A protein surface rich in aromatic and aliphatic side chains poses a problem of fit: a binder has to cover those greasy groups without crowding them, and without stranding polar atoms away from water. The surface here belongs to an exocyst complex subunit EXOC6/Sec15 C-terminal domain-containing protein from Euteleosteomorpha, and the binder is a 68-residue miniprotein with three helices. Every structure and outcome below comes from computation, with nothing measured at the bench.

Target sequence: MMFEMREQYGEILLKKWNLTFRQVLDQDNFSPIPVATEEEYRQFTSQFPFQDPELDKLPFPKKLPFSEFVPRVYSQLKEFIYACLKYYEDLHLRYASTHTHTHTHTHTYNI

Starting binder: MLRMIKAVLAFSKRRVRKLLSKYDAEVQEKILLKALDSLEEEVDAYGDDVDEEEVEEAADEMEADFDN

Co-folded model of the target and the binder:
């Protein structure tokens, strides 16, 4: 029962991502984002790994070569993946802590 | 779990390619795929003991489920 809950948790997260991805797709019009200030420019370009020196040189107002689809998909996927990785790390830390101390101590750790 | 995380990335990249080719948005596609590749490299740092063919098969299953 408890081990299957861990597998069901991963499946629930995958289903949640599928719904989120569809929502982002449905909400976007794929239009280049207009930015009028450096603050607006950084607001969008800091959300994901993006570097474009030629775009940096352009005077404002200017258009980003992407719609909100790009930063939104990246950030939502990153949040999902980091949540999964944190869950994965927590499992490995508990397992490693339990077994590592078996090498150096008697069985003061009870699993 | 790591195979499933990599499969989600592969699935997402496939959907990005399909969707953005439909809207003739090649620049956005390239930008987003490059960003997702960077994220994929972070996941690879956790462990590189996953068979890429198995990842692609899992992504195939996700894509079939998504279309239904």
């Amino acid at each position: 029962m408890m081990f299957e809950m861990r597998e069901q948790y991963g499946e629930i997260l995958l289903k949640k991502w599928n719904l989120t991805f569809r929502q982002v797709l449905d909400q976007d019009n794929f239009s280049p984002i207009p930015v009028a200030t450096e603050e607006e420019y950084r607001q969008f370009t800091s959300q994901f790994p993006f570097q474009d020196p030629e775009l940096d040189k352009l005077p404002f107002p200017k258009k980003l070569p992407f719609s909100e689809f790009v930063p939104r998909v990246y950030s939502q996927l990153k949040e999902f993946i980091y949540a999964c990785l944190k869950y994965y790390e927590d499992l490995h830390l508990r397992y490693a802590s339990t077994h590592t101390h078996t090498h150096t101590h008697t069985h003061t750790y009870n699993i | 779990m790591l195979r499933m995380i990599k499969a989600v990335l592969a699935f997402s990249k496939r959907r990005v390619r399909k969707l953005l080719s439909k809207y003739d948005a090649e620049v956005q596609e390239k930008i987003l795929l490059k960003a997702l590749d960077s994220l994929e490299e972070e996941v690879d740092a956790y462990g590189d003991d996953v068979d890429e063919e198995e990842v692609e098969e899992a992504a195939d299953e996700m894509e079939a489920d998504f279309d239904n």

Each round mutates the parent sequence, meaning the best design so far, and is judged against it.

Q: What does S12→T do in the binder's first helix?

A: It is predicted to be advantageous. Serine donates or accepts a hydrogen bond at target W17, and threonine keeps that bond while also reaching target F21 and L77. The likely benefit is its extra methyl group, which adds nonpolar contact without giving up the hydroxyl. T12 joins the parent sequence.

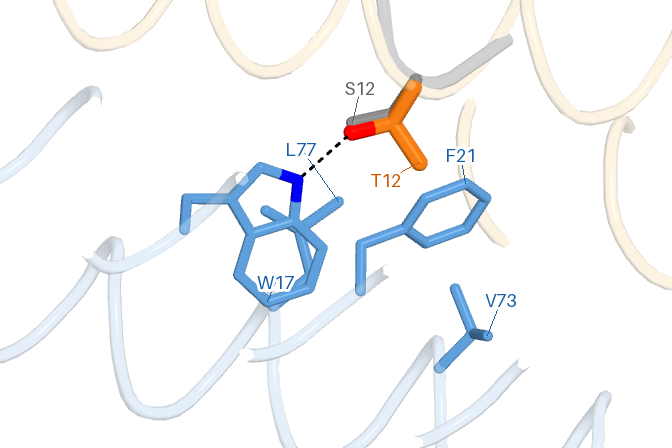
S12→T near target W17, F21, V73 and L77, with the old side chain in gray, the new one in orange and target residues in blue. Throughout, dashed lines are the polar contacts of just the one model drawn; the text follows the consensus of the predictions, so the two can differ.

Q: How does Q28→V fare in the second helix?

A: It is tolerated, scoring about level with the parent sequence. Glutamine touches target F66, S67 and V70 and hydrogen bonds to S67, including its backbone. Valine keeps only the contact with target F66, and binder T12 also loses its bond to W17. The contacts don't explain why these losses cost so little. Q28 stays.

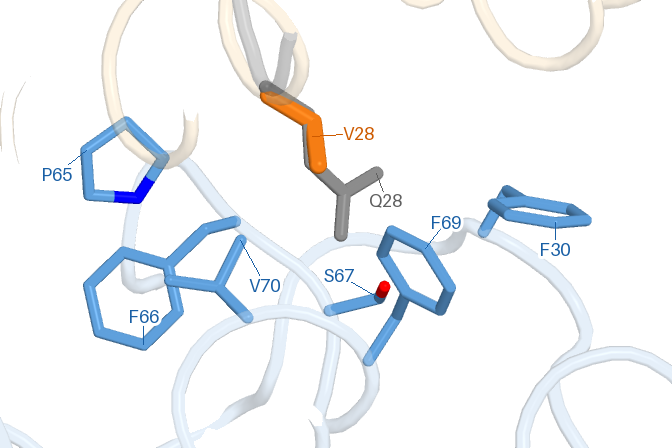
Q28→V beside target F66, S67, F69 and V70.

Q: What comes of M4→L/A58→V, in the first and third helices?

A: Predicted affinity is higher. Leucine sits against target G10 and L14, as methionine did. At binder position 58, alanine had no steady contact, whereas valine reaches target L14. Covering that leucine more fully could explain the gain, but neither mutation is tested alone, so the credit belongs to the pair. Both are carried forward alongside T12.

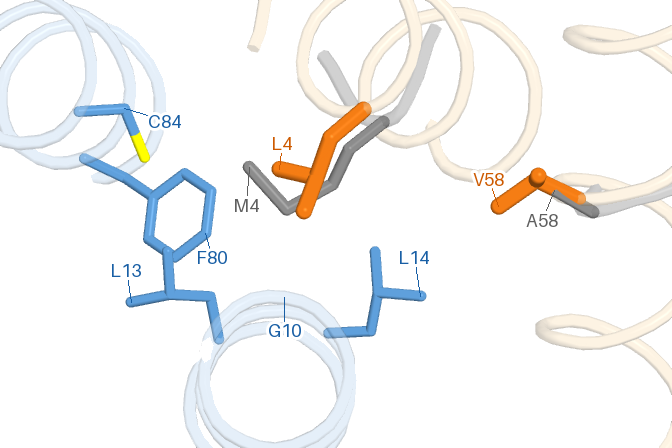
M4→L/A58→V around target G10, L13, L14, F80 and C84.

Q: What happens with Q28→D?

A: The design is inferior by the score. Aspartate keeps the hydrogen bonds to target S67 and still meets target F66 and V70, so the contacts change little. Since valine is tolerated here without those bonds, the trouble may be a negative charge partly shielded from water by nonpolar neighbours. The parent sequence keeps Q28.

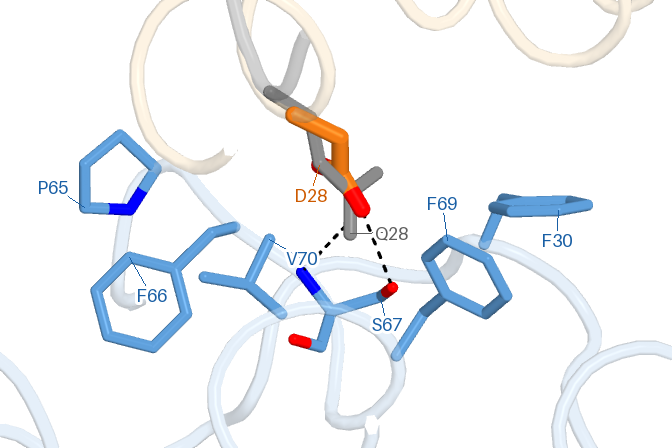
Q28→D beside target F66, S67, F69 and V70.

Q: Does L19→Q/A35→S make a difference?

A: Predicted affinity is essentially unchanged. In the first helix, L19 lies against target F21 and L25, while glutamine shifts to L25 and F30. In the second, serine keeps alanine's contacts with target P49 and Y74. These sites seem able to accommodate uncharged polar groups, at least as a pair, but neither mutation is adopted.

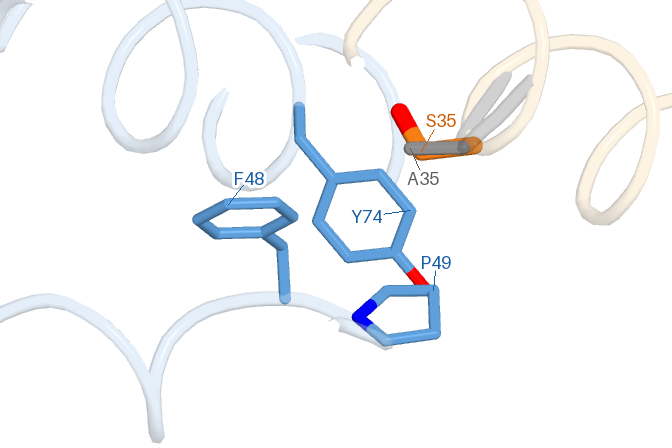
A35→S next to target F48, P49 and Y74.

Q: Where does L19→F/L39→F lead?

A: To lower predicted affinity. F19 retains target L25 but loses F21. In the second helix, F39 meets the same target residues as leucine: Y74, L77, K78 and I81. Elsewhere, binder T12 loses target L77 and binder I31 loses target P65. The larger rings may nudge the helices out of register, though either could be responsible. Both leucines remain.

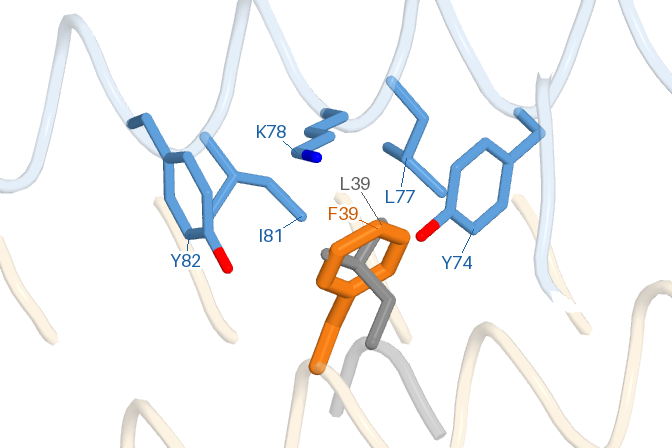
L39→F among target Y74, L77, K78, I81 and Y82.

Q: What is the effect of A35→V?

A: It is predicted to be tolerated, with no clear gain. Valine keeps target Y74 and trades P49 for F48, while binder T12 and V16 lose contact with target L77 and F21, respectively. There appears to be room for a slightly larger side chain, but no reward for supplying one. Alanine stays.

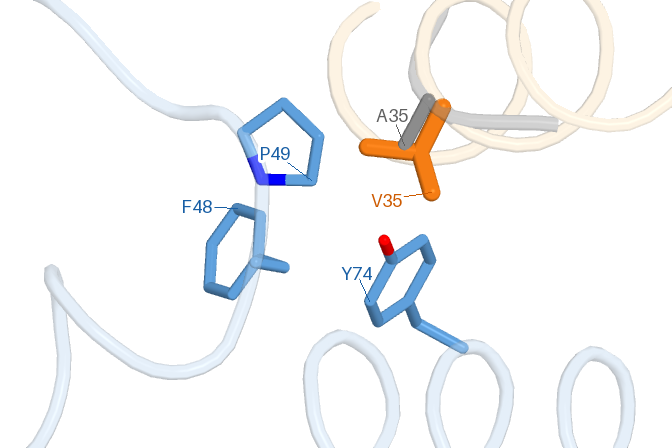
A35→V next to target F48, P49 and Y74.

Q: How does the design respond to T12→Q?

A: Predicted affinity is far lower. Glutamine still touches target W17, F21 and L77, but the hydrogen bond to W17 is gone, and binder L4 loses target G10 and L14. Serine and threonine both hold a hydroxyl close to the backbone. A longer amide probably overshoots, leaving polar atoms poorly satisfied among hydrophobic groups. T12 is retained.

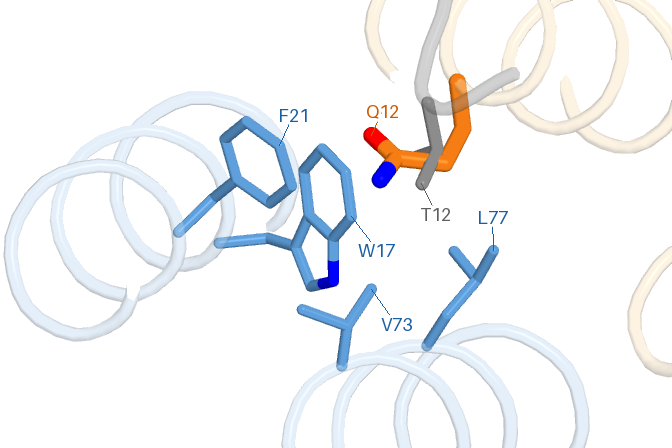
T12→Q near target W17, F21, V73 and L77.

Q: What about V8→M/L39→D?

A: This pair is predicted to be severely damaging. The model cannot place the binder with confidence, so there are no new contacts to read. In the parent sequence, V8 of the first helix rests against target W17 and F80, and L39 lies among target Y74, L77, K78 and I81. A charge in that largely greasy patch is a plausible cause, as is crowding by the longer methionine. Neither is kept.

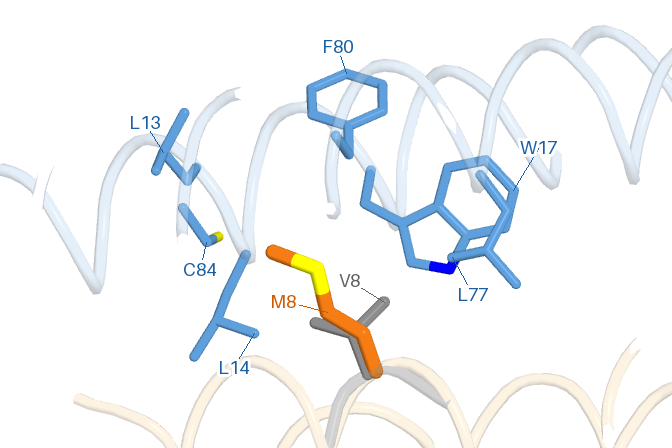
V8→M among target L13, L14, W17, L77, F80 and C84.

Q: What does A45→F/Y46→I do toward the end of the second helix?

A: The score hardly moves. Binder position 45 has no steady target contact as either alanine or phenylalanine. Y46 leans on target L85, which isoleucine only grazes. This edge of the interface seems to contribute little, and the parent sequence stands.

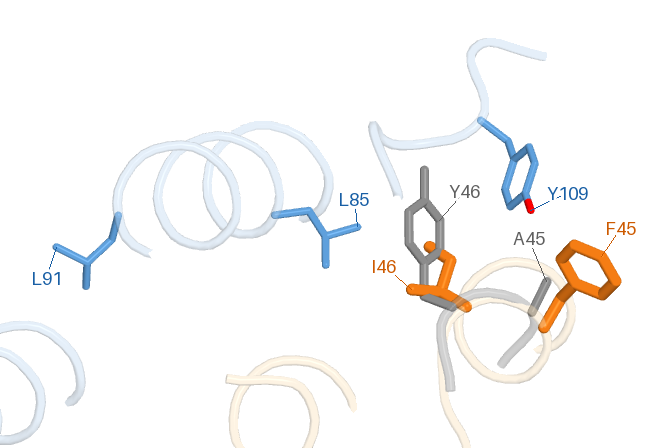
Y46→I/A45→F with target L85, L91 and Y109.

Q: How does M1→I/L39→F turn out?

A: It is markedly inferior by the score. At the binder's N-terminus, isoleucine keeps methionine's contact with target Y88 and adds C84. F39 again has the same neighbours as leucine, and binder T12 again loses target L77, this time with binder V16 also losing target F21. The repeated pattern suggests that the ring at 39 disturbs the fit, although it is never tested alone. Both mutations are dropped.

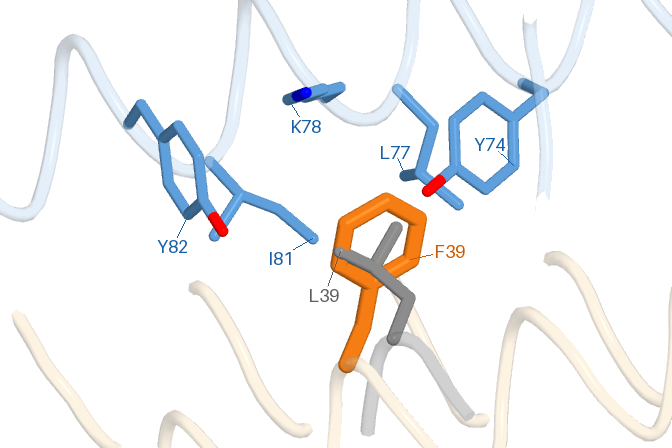
L39→F among target Y74, L77, K78, I81 and Y82.

Q: What follows from M62→L in the third helix?

A: It is predicted to be damaging. Both side chains touch target L14, but with leucine present, binder L4 loses target G10 and L14, and binder F11 loses target N18. Some contacts appear elsewhere without making up the difference. Flexible, unbranched methionine may simply share the space around target L14 more easily. M62 stays.

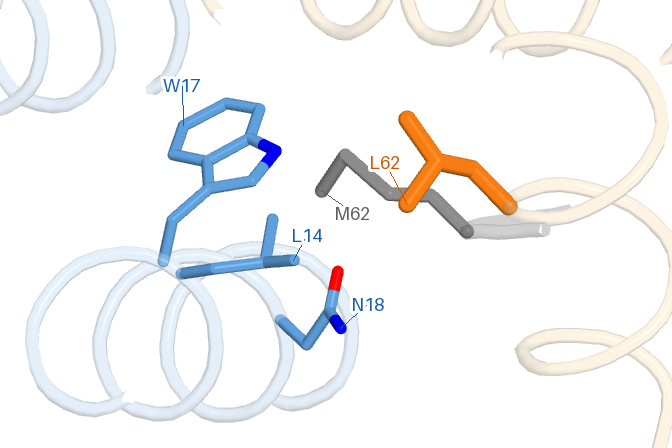
M62→L beside target L14, W17 and N18.

Q: What is the result of R15→D/A35→G?

A: Predicted affinity drops sharply. In the first helix, aspartate keeps arginine's contact with target F21 and even forms a salt bridge with target R22. Glycine, lacking alanine's methyl group, scarcely reaches target P49 and Y74. Both residues tend to destabilize helices, so the cost may lie in the fold as well as in lost packing. The round cannot separate the two mutations, and neither is adopted.

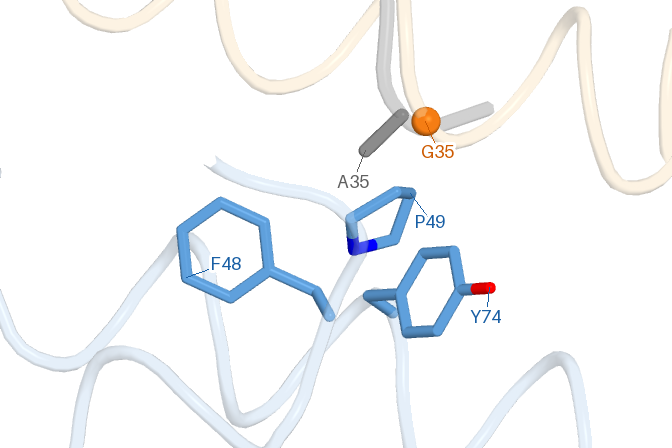
A35→G next to target F48, P49 and Y74.

Q: How does L32→E/D67→N compare with the parent sequence?

A: It is far inferior by the score. In the second helix, L32 covers target F69, V70 and V73. Glutamate loses F69, and nearby binder Q28 loses its hydrogen bonds to target S67. Binder position 67, in the third helix, has no steady target contact before or after. A carboxylate against the two valines is therefore the likelier culprit, though that is an inference. The pair is discarded.

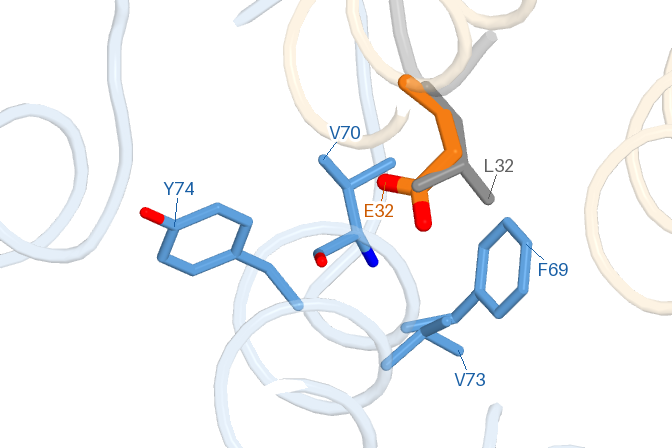
L32→E facing target F69, V70, V73 and Y74.

Q: And L32→P?

A: It is predicted to be tolerated, roughly matching the parent sequence. Proline keeps only target V70, while binder E26 and V27 pick up contacts with target P32 and S31, respectively. That is surprising for a residue that usually disrupts helices, and the new contacts may partly compensate. It suggests that the problem with glutamate is more its charge than the loss of leucine. L32 remains.

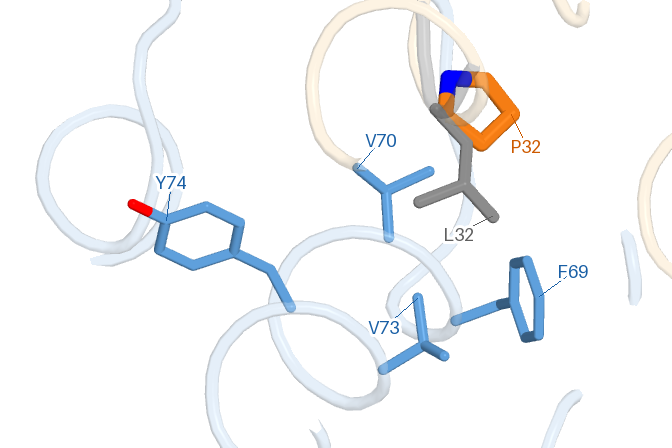
L32→P facing target F69, V70, V73 and Y74.

Q: What does R15→I bring?

A: Predicted affinity stays about the same. Isoleucine lies against target F21, as arginine did. Binder F11 gains contact with that ring while binder V16 loses it. The positive charge looks dispensable, but a purely hydrophobic replacement earns nothing, so R15 is kept.

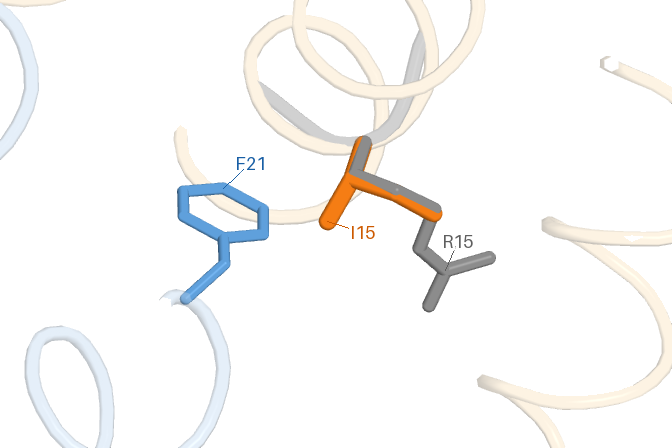
R15→I against target F21.

Q: How about R15→Q?

A: This too is tolerated by the score, with no real change. Glutamine maintains the contact with target F21, while binder L9 and V16 lose target L77 and F21, respectively. Position 15 evidently accepts positive, nonpolar and neutral polar side chains, which leaves aspartate's charge or the glycine at 35 as suspects for the earlier drop. The parent sequence is unchanged.

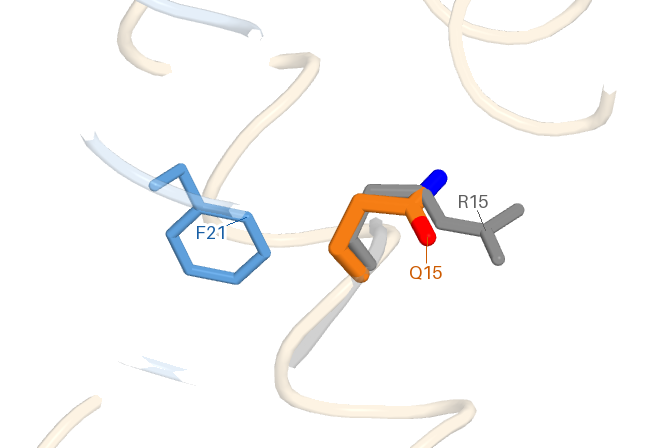
R15→Q against target F21.

The best design overall carries M4→L/S12→T/A58→V. It is far superior to the starting binder by the score, and its interface is predicted with confidence.

Final binder: MLRLIKAVLAFTKRRVRKLLSKYDAEVQEKILLKALDSLEEEVDAYGDDVDEEEVEEVADEMEADFDN

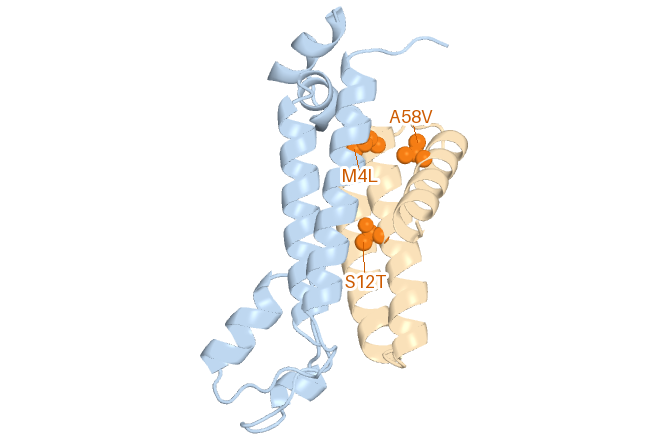
The final complex, with the target in pale blue, the binder in pale orange and the side chains that differ from the start as orange spheres.

For this target, the predictions favor a closely fitted, mostly aliphatic face. On the first helix, binder I5, V8 and L9 cover the stretch formed by target W17, L77, F80, I81, C84 and L85. Position 12 does best with threonine, whose hydroxyl bonds to target W17 while the rest of the side chain meets F21 and L77. Around target L14, the favored combination is binder L4, V58 and M62. On the second helix, the predictions favor leucine at 39, an uncharged residue at 28 and 32, and a small side chain at 35, where alanine, serine and valine are all accommodated. Binder positions 15, 45 and 46 allow some freedom.

The predictions argue against glutamine at 12, aspartate at 28 and leucine at 62. With less certainty, because these mutations come in pairs, they also discourage phenylalanine or aspartate at 39, glutamate at 32 and glycine at 35. Throughout, they favor small nonpolar additions that preserve the existing fit over bulky rings or acidic groups pressed against the target's hydrophobic surface.